Target, the thiol-disulphide oxidoreductase DCC from Alphaproteobacteria (possibly a single domain): MIQIYYDGKCGLCSKEIQHYKHIAPAGIFAWHDVATDPSPLMPLGVAQADALRRLHAKDSQDKMHIGVDAFIVIWRHLPRWHLLATFISIPGIRHVTNFAYARFADYRFKRLPHCQLS

Starting binder, a 119-residue nanobody: QVQLVESGGGLVQAGGTLKLSCAASGSTYGINYMAWYRQAPGKQRELVASIFDDGKTYYADSVKGRFTISKDNAENTLYLRMNSLKPEDTAVYYCKANDKNGYSIDTYWGQGTQVTVSS

Structure prediction before any mutation:
């Protein structure tokens, strides 16, 4: 089962994740709101601040993916969204997208009060 | 690849002290988290103490006040100083490290070192 660690208190992030939860096949994902309950992060060695800063996904092979790579893990299992995952996975495109996401994620993280308290 | 080698285990009487070491070697992107786990016979492996690269630490309730985790960044070596040892601390102690880059985390485990605390 694929584990998703997301910021449930981020309005934009929550909307995106709720959409994925709605369309995802049953039994594939376990969804963890680590803004509300950070306890799953301790055994993973992931600071709550890092998980609030960027999306984290642990795939079925127990590898942890961060940022755009975490979204790719989700997209590969969604109807029609796997085409986006394939496109974004092209080298170069993946790196540019990850860089852009990192800039957005860092900007968002600095502006949200719950990220600063954790 | 990262290799973790634990040392410092052994037999000690209750109330005694041991210091465990874990030397990390090999190619890394950047180790941002190291931890000590332990596994007693017939039990699941449990987290004992952990340390992030910013110096923040965590201790399991069963070892708070008795154990101290530290890291020597120059030698890339993790330590666990165990004071006031109890028979219940008897276990194989494992070193764990997370090697993090911009898009993934790779986790590495050591082979473990035996700690035995006699009454």
């Amino acid at each position: 089962m694929i584990q998703i660690y997301y910021d449930g208190k981020c309005g934009l992030c929550s909307k995106e994740i709720q959409h994925y939860k709605h369309i995802a096949p049953a039994g594939i994902f376990a969804w963890h709101d680590v803004a509300t309950d950070p306890s799953p992060l301790m055994p993973l060695g992931v600071a709550q601040a890092d998980a609030l800063r960027r999306l984290h996904a642990k795939d079925s092979q127990d590898k942890m993916h961060i940022g755009v790579d975490a979204f790719i893990v989700i997209w590969r299992h969604l109807p029609r969204w796997h085409l986006l995952a394939t496109f974004i996975s092209i080298p170069g495109i993946r790196h540019v997208t990850n860089f852009a996401y990192a800039r957005f994620a860092d900007y968002r993280f600095k502006r949200l009060p719950h990220c600063q308290l954790s | 690849q990262v290799q973790l080698v634990e040392s410092g285990g052994g037999l000690v009487q209750a109330g005694g002290t041991l210091k465990l070491s874990c030397a990390a070697s090999g190619s890394t992107y950047g180790i941002n988290y190291m931890a000590w786990y332990r596994q007693a016979p017939g039990k699941q492996r449990e987290l004992v103490a952990s340390i992030f690269d910013d110096g923040k630490t965590y201790y399991a309730d069963s070892v708070k006040g008795r154990f101290t985790i530290s890291k020597d960044n120059a030698e890339n070596t993790l330590y666990l100083r165990m004071n006031s040892l109890k028979p219940e601390d008897t276990a194989v102690y494992y070193c764990k490290a997370n090697d993090k880059n911009g898009y993934s985390i790779d986790t590495y485990w050591g082979q473990g070192t035996q700690v035995t605390v006699s009454s």

The site comprised three stretches of the target: helix and loop residues from Met42 to Arg54, a strand from Lys63 to Ile66 with the nearby Val68 and Asp69, and a helix bearing Arg94, His95 and Asn98. The starting nanobody met target Met42 to Ala47 with CDR1, CDR2, the framework and part of CDR3, while the rest of CDR3 paired with the strand. Numbering runs sequentially along each chain and follows no antibody scheme. All structures and effects below were computed, and none was confirmed by experiment.

The first mutant was Y58F+D99E+K100M. Binder Tyr58 had rested on target Met42, Asp99 had no steady partner, and Lys100 had formed a salt bridge with target Asp50 while touching Ile66. The mutant outperformed the starting design in silico and became the parent sequence. Phe58 kept Met42, Glu99 remained unengaged, and Met100 kept Ile66 without the salt bridge. Binder Gly102 gained a backbone hydrogen bond to target Asn98, and Tyr103 gained contact with target Val68 and a hydrogen bond to His95. CDR3 may have settled closer to the helix, although no single substitution could be credited.

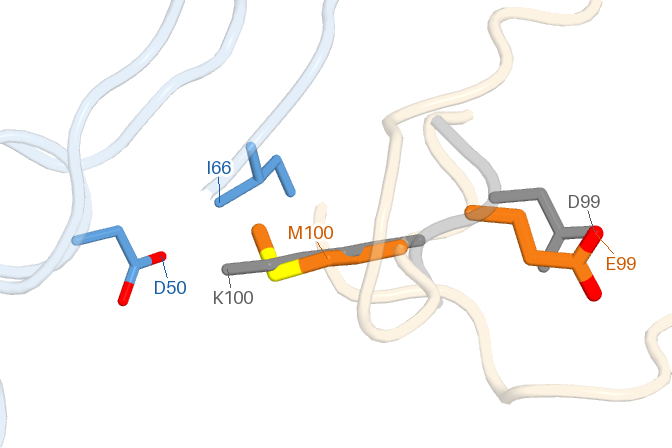
K100M and D99E near target Asp50 and Ile66, with old side chains in gray, new ones in orange and target residues in blue. The close-ups each come from a single predicted structure, whose polar contacts are dashed; the text counts only contacts that most of the models share.

F52K+I105V changed binder Phe52, which covered target Gly45, Val46 and Ala47, and Ile105, which lay against target Met64 and Ile66 and shared a backbone hydrogen bond with Met64. It ranked far lower than the parent sequence. No reliable complex was predicted. A charge on the nonpolar loop, a shorter side chain at the strand, or both could have been responsible.

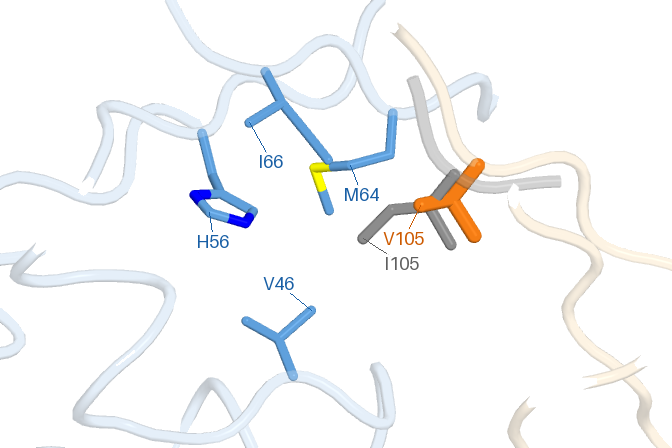
I105V with target Val46, His56, Met64 and Ile66.

F52Y added a hydroxyl to the same ring over target Gly45 to Ala47. It was predicted to be tolerated, with no clear gain, and Phe52 was retained. Tyr52 touched Gly45 and Ala47 but not Val46, suggesting that either ring covered the loop adequately.

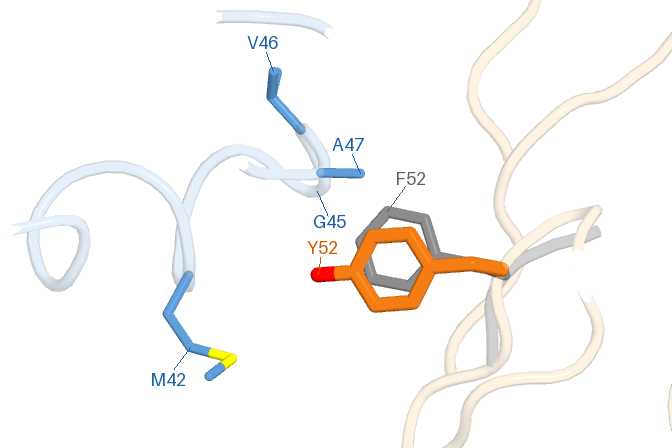
F52Y beside target Met42, Gly45, Val46 and Ala47.

Y33Q+Y103T replaced two binder tyrosines. Tyr33 had lain on target Gly45, while Tyr103 had paired its backbone with target Ile66 and reached Val68, Asp69, Arg94, His95 and Asn98. The combination was predicted to be severely damaging, and no dependable binding mode emerged. Threonine is probably too short to span strand and helix, though the loss of the ring at position 33 may also have mattered.

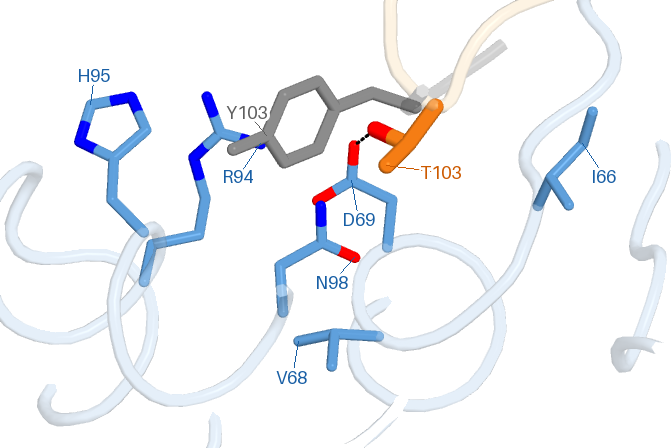
Y103T with target Ile66, Val68, Asp69, Arg94, His95 and Asn98.

I105L exchanged the binder isoleucine against target Met64 and Ile66 for its isomer. This mutant was a much poorer predicted binder. Leu105 preserved the backbone hydrogen bond and the contact with Met64 but lost Ile66. The position therefore appeared to read shape as well as hydrophobicity, and the beta-branching of isoleucine may also have favored the extended backbone needed for strand pairing.

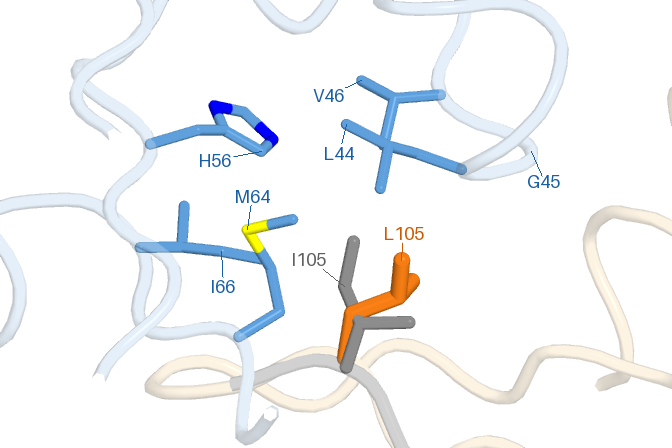
I105L among target Leu44, Gly45, Val46, His56, Met64 and Ile66.

G30S+Y33W altered CDR1, where Gly30 had no steady target contact and Tyr33 sat on target Gly45. The mutant ranked higher and was adopted as the parent sequence. Ser30 found no lasting partner, and Trp33 stayed on Gly45. Glycine leaves the backbone exposed, so a broader ring plausibly covered it better, but the two substitutions were not separated. The contacts did not themselves explain the gain, since binder Met100, Gly102 and Tyr103 lost their links to target Ile66, Asn98 and Val68, respectively.

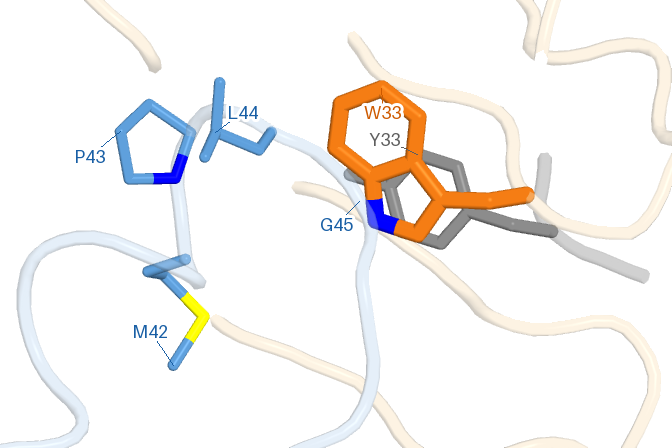
Y33W over target Met42, Pro43, Leu44 and Gly45.

G102D placed a side chain on a CDR3 glycine that had only grazed target Arg54 and Ile66. It was computed to be favorable and was carried forward. The backbone of Asp102 restored the hydrogen bond to target Asn98, and binder Tyr103 gained steady contact with target Asp69 and Arg94. Replacing a flexible glycine may have steadied the loop. A negative charge might also suit the neighborhood of Arg54, although no salt bridge was seen.

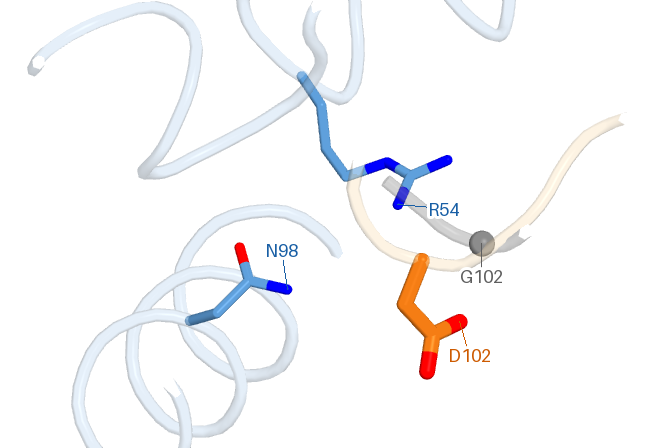
G102D with target Arg54 and Asn98.

W33N+M100W+I105F involved binder Trp33, on target Gly45; Met100, by then back against target Ile66; and Ile105, on Met64 and Ile66. It underperformed badly in silico, and the nanobody could not be placed with confidence. The cover over Gly45 had shrunk while two bulky rings were introduced beside the strand, and any of these changes could have disrupted the fit.

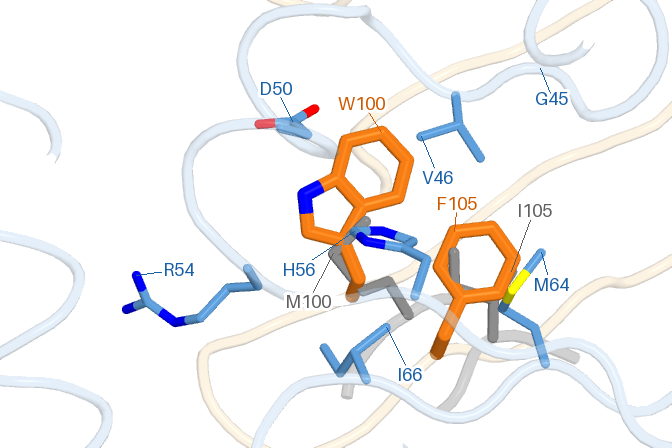
I105F and M100W with target Gly45, Val46, Asp50, Arg54, His56, Met64 and Ile66.

In F52L+S104Y, the outgoing binder residues were Phe52, across target Gly45 to Ala47, and Ser104, which brushed the strand from Lys63 to Ile66. The pair was computed to be strongly unfavorable. Leu52 reached only Ala47, and Tyr104 leaned on Lys63. Reduced coverage of the loop was a plausible cause, though added bulk at the strand could not be excluded.

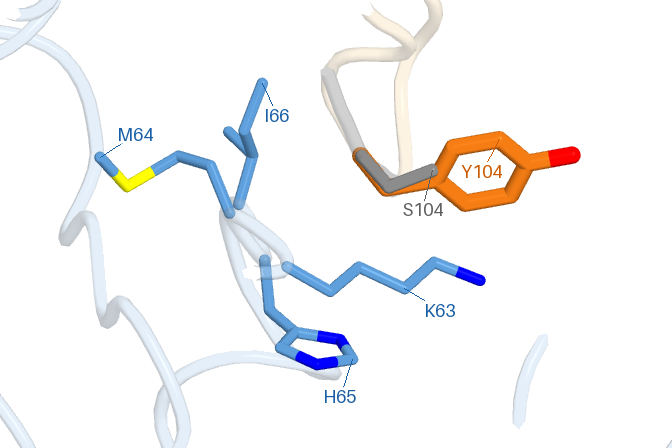
S104Y along target Lys63, Met64, His65 and Ile66.

Y103G+S104I+D106S rewrote the part of CDR3 facing the strand. Tyr103 had linked target Ile66 to Asp69 and the Arg94 helix, Ser104 had made marginal contact, and Asp106 had formed a salt bridge with target Lys63. The mutant ranked far below the parent sequence and yielded no credible complex. Removing both the ring and the charge probably left this segment poorly anchored.

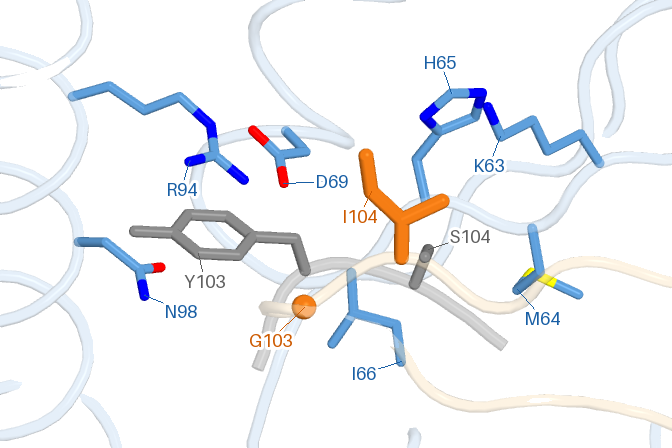
Y103G and S104I with target Lys63, Met64, His65, Ile66, Asp69, Arg94 and Asn98.

W33T+S50Y replaced binder Trp33, on target Gly45, and Ser50, which only skimmed target Met42. The result was a far poorer predicted binder. Both new residues touched Gly45 and hydrogen-bonded to the target backbone, Thr33 at Gly45 and Tyr50 at Met42, Pro43 and Gly45. However, binder Lys96 lost its hydrogen bond to target Pro43, and Asp106 lost its salt bridge. The new bonds seemed to come at the expense of the existing arrangement.

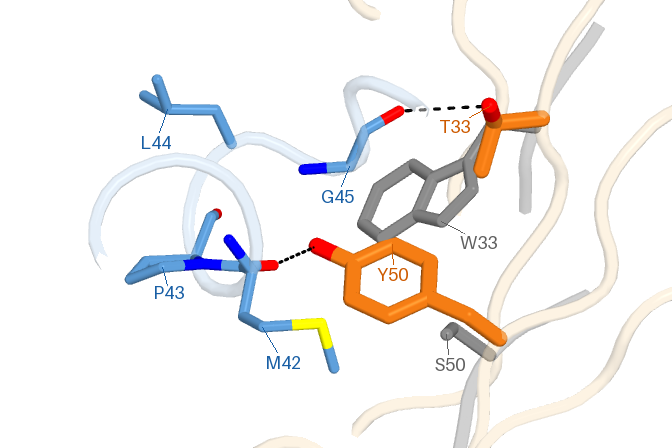
S50Y and W33T with target Met42, Pro43, Leu44 and Gly45.

F58L+S104L+D106H changed binder Phe58, against target Met42; Ser104, at the edge of the strand; and Asp106, paired with target Lys63. It was predicted to be highly damaging. Leu58 kept Met42, Leu104 grazed Ile66, and His106 had no steady partner. Binder Phe52, Met100 and Asp102 picked up target Met42, Asp50 and Arg54, respectively, but the hydrogen bonds from Lys96 to target Pro43, Asp102 to Asn98 and Tyr103 to Ile66 disappeared. This pattern suggested that CDR3 had shifted.

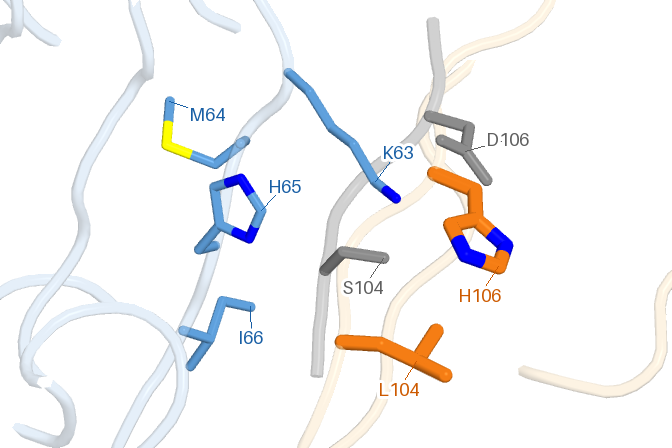
S104L and D106H beside target Lys63, Met64, His65 and Ile66.

W33F+S104P+I105V acted on binder Trp33, over target Gly45, and on Ser104 and Ile105, which ran along the target strand. The mutant fell far behind in silico, with no trustworthy predicted complex. Proline lacks an amide hydrogen and restricts the backbone, so it may have distorted the pairing, but the smaller residues at 33 and 105 were also candidates.

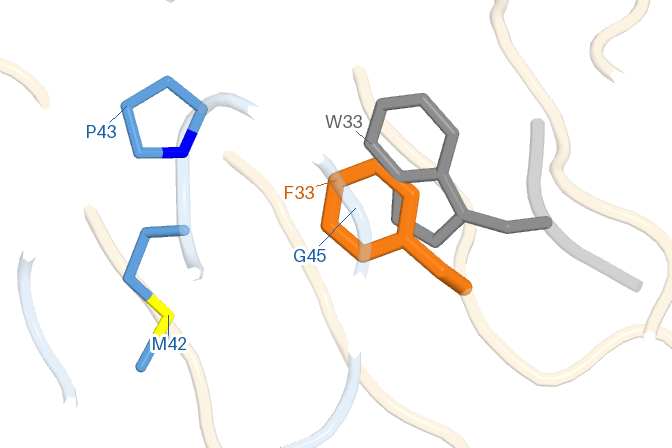
W33F near target Met42, Pro43 and Gly45.

F58Y returned the starting residue to the binder position resting on target Met42. It ranked about level with the parent sequence, which kept Phe58. Tyr58 made the same contact, so the hydroxyl appeared unimportant, hinting that the first mutant owed its gain to CDR3.

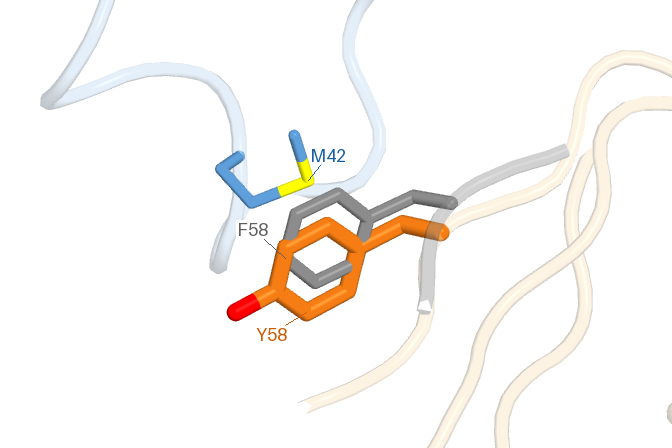
F58Y against target Met42.

F52M+N101D substituted binder Phe52, on target Gly45 to Ala47, and Asn101, in slight contact with target Ile66. It was computed to be markedly unfavorable. Met52 kept Gly45 and Ala47, and Asp101 remained marginal. Because Tyr52 had lost Val46 harmlessly, that contact was an unlikely explanation. The missing ring, or a further negative charge beside binder Glu99 and Asp102, was more plausible.

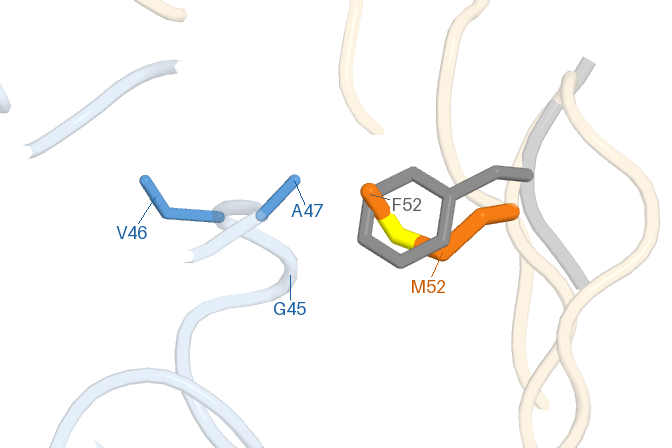
F52M over target Gly45, Val46 and Ala47.

F52M+K96R+D102E combined the same change over the target loop with substitutions at binder Lys96, hydrogen-bonded to the backbone of target Pro43, and Asp102, whose backbone bonded to target Asn98. It underperformed by a wide margin in silico. Met52 touched all three loop residues, but Arg96 had no steady contact, binder Tyr37 also lost its bond to Pro43, and the Glu102 backbone switched to target Arg54. The larger arginine head group may have disturbed the polar contacts around Pro43, though its effect was not isolated.

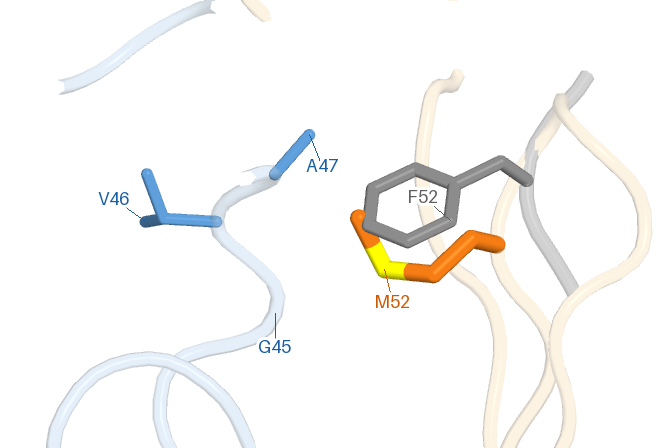
F52M with target Gly45, Val46 and Ala47.

The best design carried G30S+Y33W+Y58F+D99E+K100M+G102D and ranked far higher than the starting nanobody, with a confidently predicted interface.

Final sequence: QVQLVESGGGLVQAGGTLKLSCAASGSTYSINWMAWYRQAPGKQRELVASIFDDGKTFYADSVKGRFTISKDNAENTLYLRMNSLKPEDTAVYYCKANEMNDYSIDTYWGQGTQVTVSS

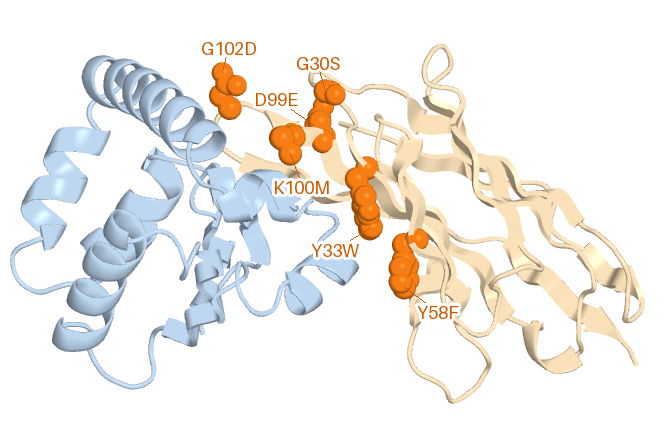
The whole final complex, with the target in pale blue, the binder in pale orange and side chains that differ from the start as orange spheres.

Overall, the predictions favored aromatic cover over target Met42 to Ala47: tryptophan at binder position 33, and phenylalanine or tyrosine at 52 and 58, with Leu47 also against Met42. Binder Tyr37, Lys96 and Asn98 supplied hydrogen bonds to the target backbone from Pro43 to Gly45. Along the target strand, the favored CDR3 paired backbones through Tyr103 and Ile105, with the tyrosine ring reaching the Arg94 helix, the isoleucine fitting Met64 and Ile66, and Asp106 meeting Lys63. Aspartate was preferred to glycine at 102, and methionine served at 100 without a salt bridge to target Asp50.

The clearest substitution to avoid was leucine at binder position 105. The predictions also disfavored every mutant that put a nonaromatic residue at 33, 52, 58 or 103, or replaced Ser50, Lys96, Asn101, Ser104 or Asp106, although each of these changes was tested only in combination with others.